# Fitting a helical minibinder to a pentapeptide repeat protein

Exposed aromatic rings set among charged and polar groups pose a double problem: a binder must cover the rings without leaving their neighbors cut off from both water and hydrogen-bond partners. Such is this site, formed by loops of a pentapeptide repeat-containing protein from Corynebacterium diphtheriae.

Target sequence, possibly one domain of the protein: MMTSMTREEVEKIVAKARAENKTPNLRGADLRFADLCGVDLCGADLQAADFQGANLRDADFQGADLRGANLRFANLWDANLWDANLWGASLRFPSLWGADLRGCKWDGPLEDLKPQGGDVTLDEKDRANHVRG

Starting design, an 87-residue minibinder: PTEEERREQEERERRDLRGLEEDHERLVDIVAEGKEPLEAIEHFIMNLIKGVERSIAEAKNEENRRKFIEVLRKFKELLAVVRRKMQ

In silico complex, binder last:
């Protein structure tokens, strides 16, 4: 039985880890349908986290580890995904308008990251997609 | 606001409208296919609606604002379809 975590719980985990100079650990977190607009998850360990249907508009994922995360139907409008690791992540039908994917790693189908007017850089090993800047 | 700032805002509004039209077109197809979880689609549409409502409030170009209003109506219609299917 899983209950989606709240924004407040996420922020407490992040703040505690950063106060201890540690990587925020949200591995496997159930964040389905969460309203995480503008949340700061920079550098966080989000491996296998479930973001299905979450509002991640304006969220900061710079350098975050999203390997195996479920981002299906997530709203990533204007999200910062610079250097994020999306290896093995599920990105069926996200909204990526204005998102910054430069330097991220991605090993899935390119059509799942359709261009939406922002800079998008994908690596499906060394280089997957090209963003136009 | 300067003339340059106004022109840049209007151009961003047009780019946003293209993205929203694309998202709506894709969503219609996905809903018609009936293969994806409806609760996820519902939340996705709700999140887009929030963004469109903000765009309407902030729009500087009247023609673009009218287009955002029409897009909002289309997303609300689609949301109603999704919610009916969930019953």

The target's rings are F33, F73, W77, F93 and W97, and its charges include R57, R72, R92, D78 and D119. All interfaces here are modelled, and all outcomes are predicted from those models rather than measured. Each round mutates the reference, meaning the best binder so far, beginning with the starting design.

## Round 1

Q: What follows from enlarging three binder side chains with I30Y+E39F+A40L?

A: Predicted binding is reduced. Y30 still lies against target F93 and F39 against target F33, while L40 adds target F33 to alanine's partners, Q52 and F73. Extra bulk brings no net benefit, though the contacts do not explain the loss.

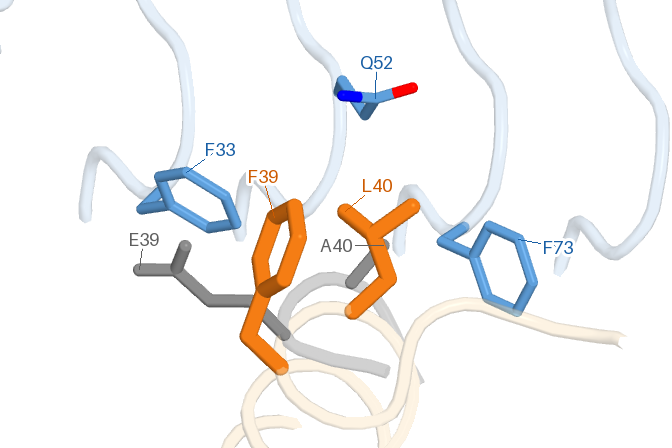
A40L and E39F, with old side chains in gray, new ones in orange, and target F33, Q52 and F73 in blue. Here and below, any dashes link polar atoms that lie close in one sampled model; the text counts only contacts that most of the models share.

## Round 2

Q: How does E39F+F44W fare on helix 2?

A: It is computed to be strongly unfavorable, and no reliable complex emerges. In the reference, E39 touches target F33, and F44 nestles among target F73, A74, F93, P94 and S95. Tryptophan may be too large there, but E39F could also contribute.

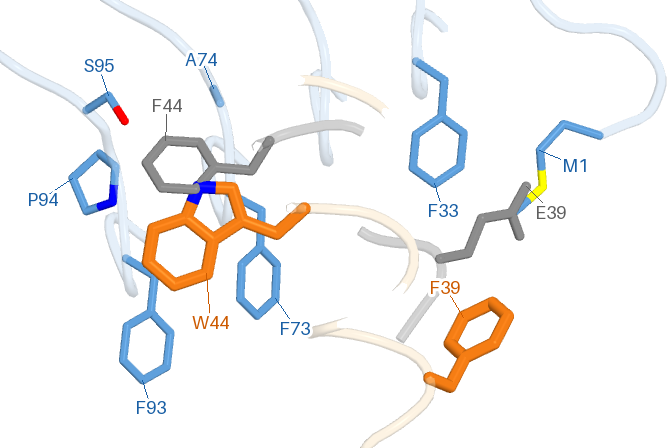
F44W and E39F with target F33, F73, F93 and S95.

## Round 3

Q: What does L20G+R26K+S55A do?

A: It brings a large predicted loss, leaving the binder's placement uncertain. L20 normally covers target W77 and R26 leans on target F93, while S55 has no consistent partner. Glycine removes a packing side chain and tends to loosen helices, making L20G a plausible cause.

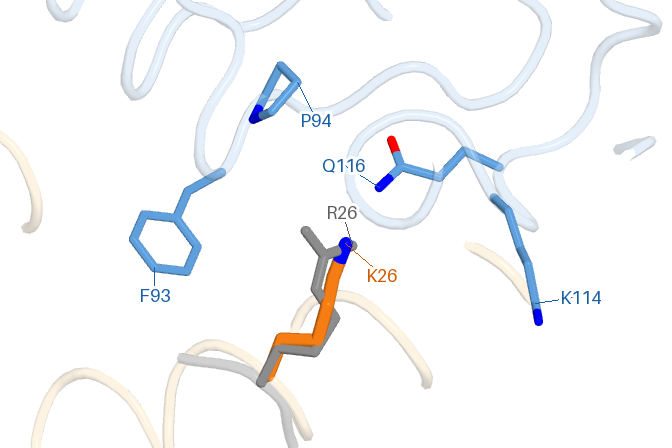
R26K with target F93, P94, K114 and Q116.

## Round 4

Q: What happens when R12M+D16L+F44K redistributes the binder's charges?

A: Predicted affinity is much lower, with no dependable binding geometry. The mutations remove the arginine that pairs with target D78, alter the residue against target W97, and put lysine where phenylalanine meets target F73 and F93. Burying that charge would probably be costly, although its effect is not isolated.

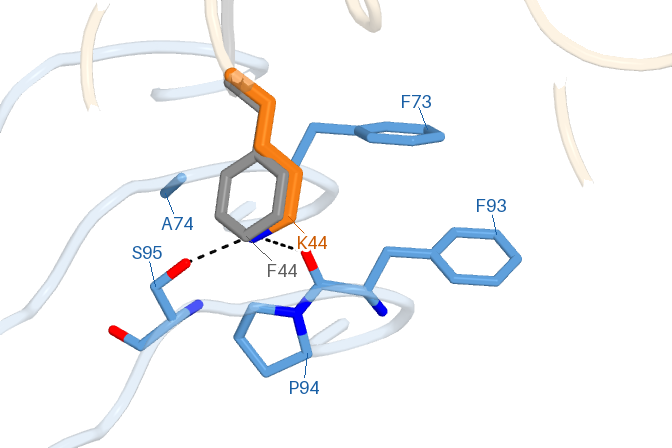
F44K with target F73, A74, F93, P94 and S95.

## Round 5

Q: How does helix 1 respond to L20I+E22D+L27W?

A: The design is far inferior by the score and cannot be placed reliably. In the reference, L20 meets target W77, L27 meets target F93, and E22 has no lasting contact. Branching near the backbone at 20 or a bulky ring at 27 may spoil the fit.

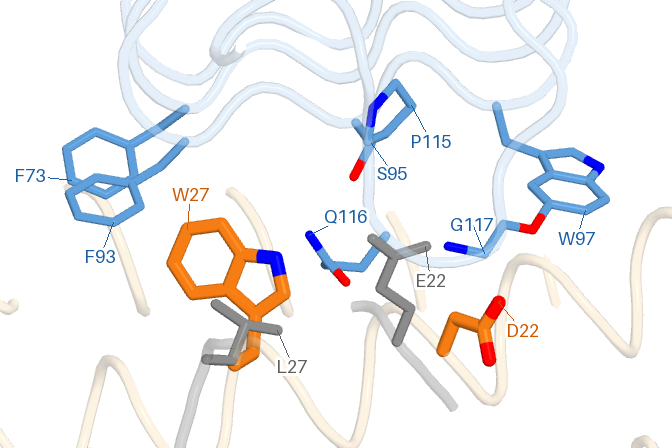
E22D and L27W with target F73, F93, W97 and G117.

## Round 6

Q: What is the effect of L20Y alone?

A: Predicted binding is improved, and this design becomes the reference. Tyrosine keeps leucine's contact with target W77 and adds a hydrogen bond to target R57. Binder R18 also settles against target W97. A ring tipped with a hydroxyl seems well suited to a spot where aromatic and charged groups adjoin.

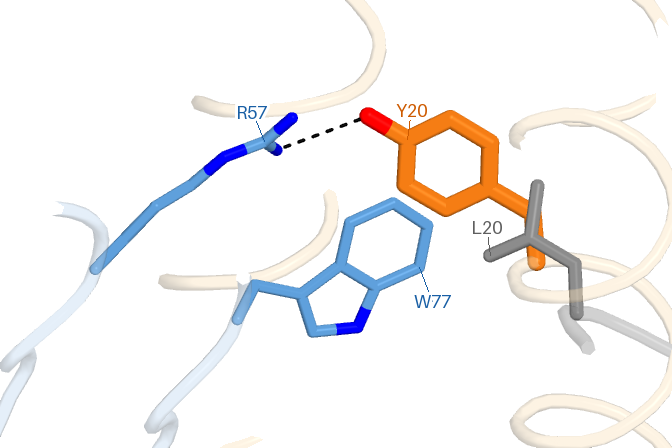
L20Y with target R57 and W77.

## Round 7

Q: What comes of K35E+F44L, in the binder's loop and helix 2?

A: The pair is computed to be favorable and is carried forward. L44 keeps target F73 and N75 but gives up A74, F93 and S95, while binder P37 gains contact with target F73. Position 35 has no stable partner before or after. Leucine may let the binder seat better, though the charge reversal could also matter.

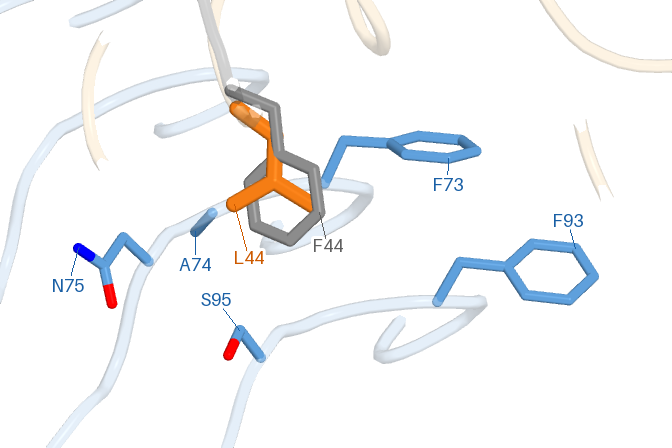
F44L with target F73, A74, N75, F93 and S95.

## Round 8

Q: How does Y20F+L44Q compare with the reference?

A: Predicted affinity is much lower. F20 stays on target W77 but lacks the hydroxyl that bonds to target R57. Q44 hydrogen-bonds to the backbone of target F73 and F93, while binder P37 leaves target F73. The new bonds may not repay the cost of stripping water from glutamine.

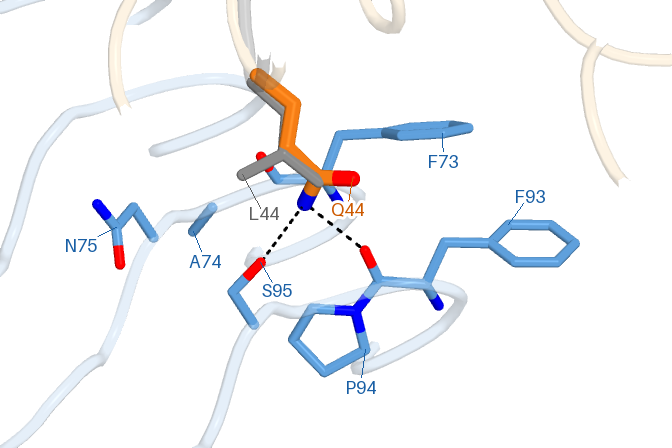
L44Q with target F73, N75 and F93.

## Round 9

Q: Where does Y20W+E22V+E70K leave the design?

A: Predicted binding is essentially unchanged, so the reference stays. W20 rests against target W77 and R57, perhaps making up for the lost hydrogen bond. Binder E22 by now touches target W97 and G117, of which valine keeps only W97. Binder L48 loses target W77, and position 70, on helix 3, has no regular contact either way.

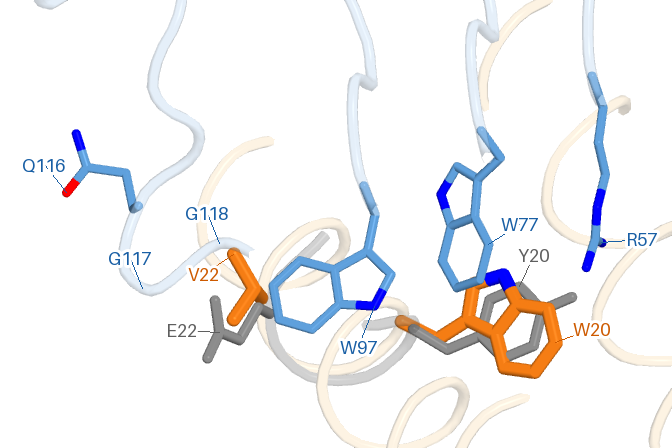
E22V and Y20W with target R57, W77, W97 and G117.

## Round 10

Q: What does E22H+H24Y+R26Q do on helix 1?

A: It yields a predicted gain, and all three mutations enter the reference. H22 retains target W97 and G117, adds P115, and hydrogen-bonds to the Q116 backbone. Position 24 remains without a partner, Q26 only grazes target P115 where arginine lay against it, and binder R15 stops packing against target W97. Histidine's compact polar ring is the likeliest contributor, but it is not tested alone.

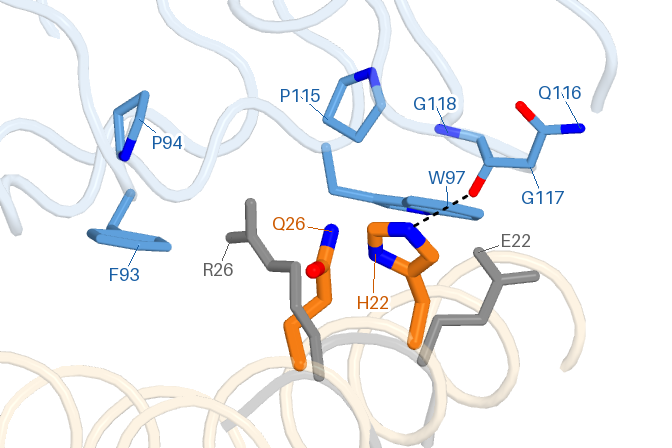
E22H and R26Q with target W97, P115, Q116 and G117.

## Round 11

Q: What results from R15H+A40Q?

A: Predicted binding is sharply reduced. Binder R15 forms salt bridges with target D78 and D119. Histidine gives these up, although it hydrogen-bonds to target W97 and D119. Q40 keeps alanine's contacts and adds target F33. A mostly neutral ring probably serves these acids poorly, and crowding at 40 is also possible.

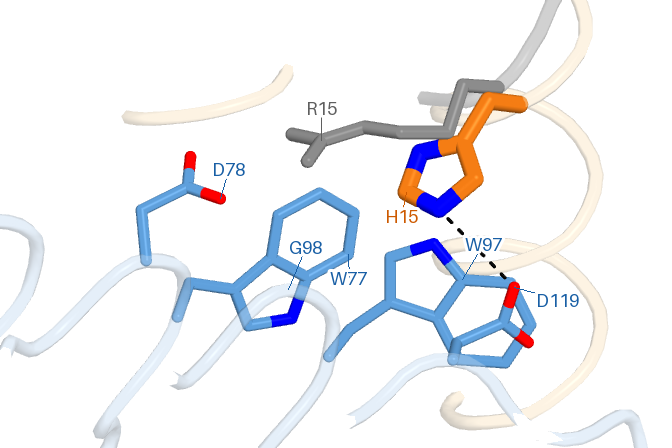
R15H with target D78, W97 and D119.

## Round 12

Q: How does R15A+N47D turn out?

A: It is far inferior by the score. A15 keeps the backbone hydrogen bond to target W97 but has no salt bridges. D47 touches target N55 and N75 yet cannot donate asparagine's hydrogen bond to the target G53 backbone. Binder H22 also loses its bond to target Q116, and binder K50 its bridge to target D35. Either mutation could be responsible.

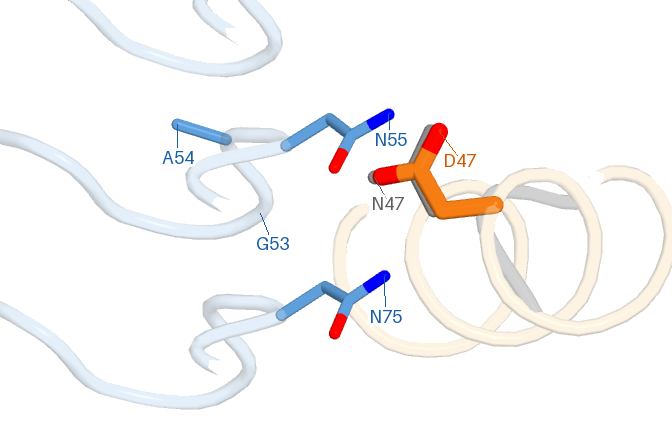
N47D with target G53, A54, N55 and N75.

## Round 13

Q: What happens with H22E+L44H?

A: The pair is computed to be unfavorable. E22 loses target P115 and bonds to the backbone of target G118 instead of Q116. H44 adds hydrogen bonds to target S95 and the F73 backbone, and binder N47 gains one to target A54, but binder P37 leaves target F73. As with glutamine, a polar group at 44 may cost more than its bonds return.

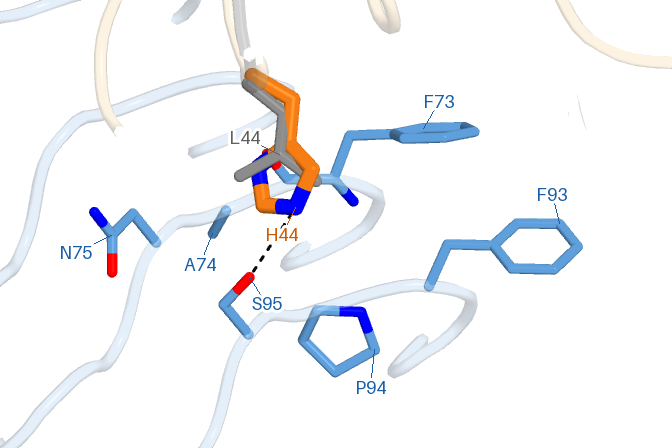
L44H with target F73, N75 and S95.

## Round 14

Q: What does Y20M+N47T change?

A: Predicted affinity is lower. Methionine covers target W77 without bonding to target R57. Threonine trades the hydrogen bond to the target G53 backbone for one to target N75, and binder L48 loses target W77. The replacement bond apparently does not offset these losses.

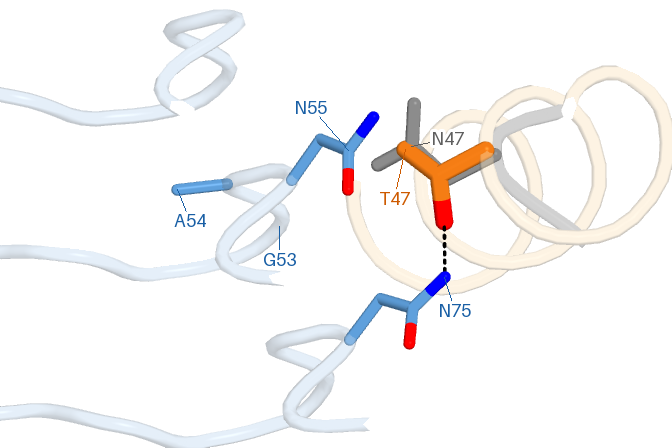
N47T with target G53, A54, N55 and N75.

## Round 15

Q: How does the interface take H22V+E39W?

A: There is a large predicted loss. V22 touches target Q116 and G117 but loses W97, P115 and the backbone hydrogen bond. W39 extends from target F33 to Q52, and binder R15 regains packing against target W97. Valine appears tolerable in place of glutamate in round 9, so the cost here may reflect giving up histidine, adding bulk at 39, or both.

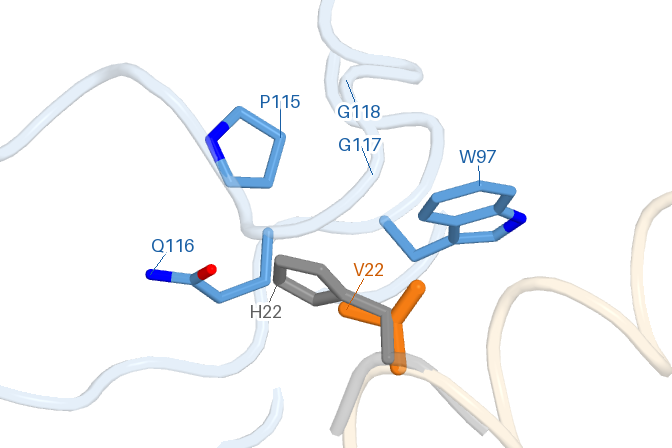
H22V with target W97, P115, Q116 and G117.

## Round 16

Q: What is the outcome of Y20F+I30V+P37V?

A: It is computed to be strongly unfavorable. F20 again lacks the bond to target R57. Both valines keep their predecessors' aromatic partners, yet binder E36 loses its salt bridge with target R92 and its packing against target F73 and F93. Proline's rigidity may help hold that neighboring glutamate in place.

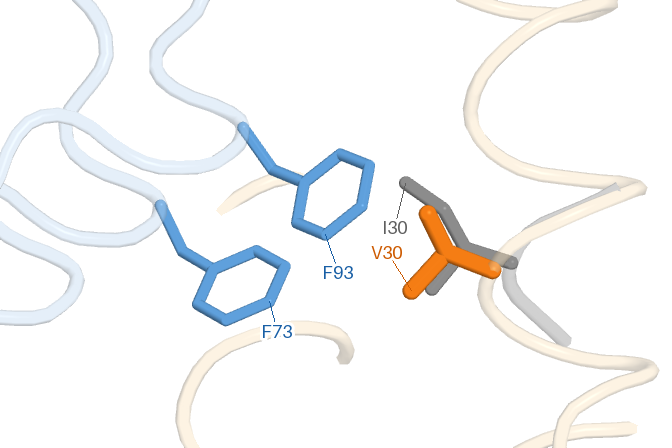
I30V with target F73 and F93.

## Round 17

Q: What if H22Q+H43T replaces two binder histidines?

A: Predicted binding is greatly reduced. Q22 retains only target G117, and T43 keeps target F33 but loses G53. Binder E36 also parts from target R92, and binder E39 from target F33. Polarity alone seems a poor substitute for histidine's flat ring at one or both positions.

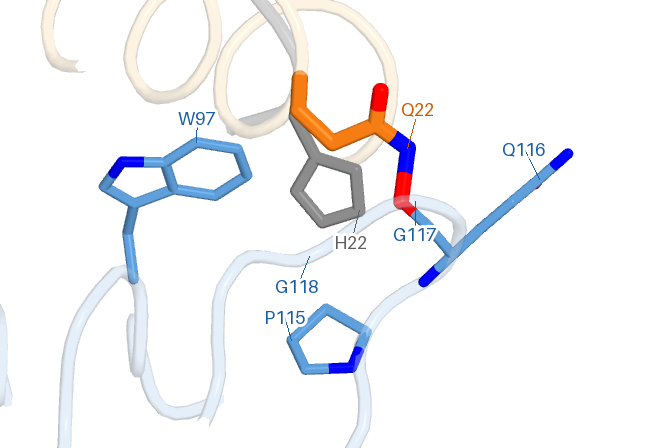
H22Q with target W97, P115, Q116 and G117.

## Round 18

Q: How does the more hydrophobic R18F+G19V fare?

A: Predicted affinity is much lower. V19 presses on target W77 and W97, which glycine only brushes, while position 18 shifts from target W97 to G117. Despite some new contacts nearby, binder R15 loses its bridge to target D78 and its backbone bond to target W97, and binder H22 leaves that ring. Filling the space at 19 may displace these neighbors.

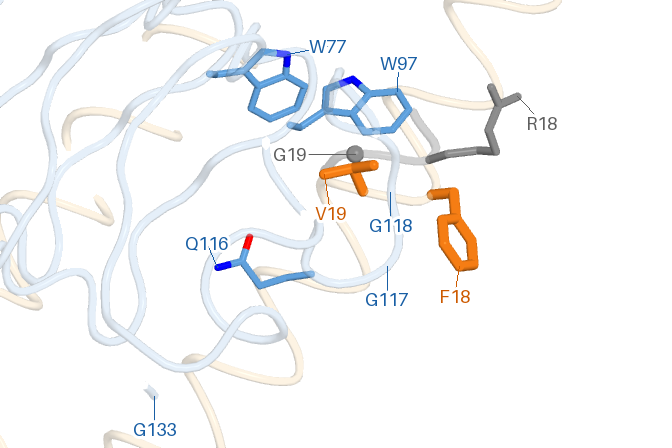
G19V and R18F with target W77, W97 and G117.

## The resulting design

The best design is that of round 10, carrying L20Y+E22H+H24Y+R26Q+K35E+F44L. It is far superior to the start by the score, and its interface is predicted with confidence.

Final sequence: PTEEERREQEERERRDLRGYEHDYEQLVDIVAEGEEPLEAIEHLIMNLIKGVERSIAEAKNEENRRKFIEVLRKFKELLAVVRRKMQ

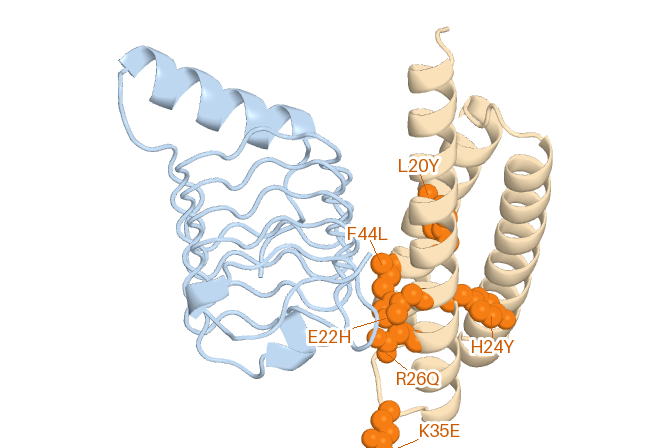
The final complex, with the target in pale blue, the binder in pale orange, and side chains that differ from the start as orange spheres.

## What this target wants

On helix 1, the predictions favor an aromatic side chain at 20 that reaches both target W77 and R57, with tyrosine the best supported. The remaining preferences are inferred from combined mutations: arginine at 15 for target D78 and D119, and histidine at 22 between target W97 and the P115 to G117 loop.

In the binder's loop, they favor keeping E36 paired with target R72 and R92, and P37 against target F73. On helix 2, they favor a medium-sized hydrophobic residue such as leucine at 44, histidine at 43 beside target F33, and asparagine at 47 bonding to the target G53 backbone.

The predictions argue against polar, charged or oversized residues at 44, and against added bulk at 19, 39 or 40. Covering the target's rings appears to pay when the polar contacts around them are preserved.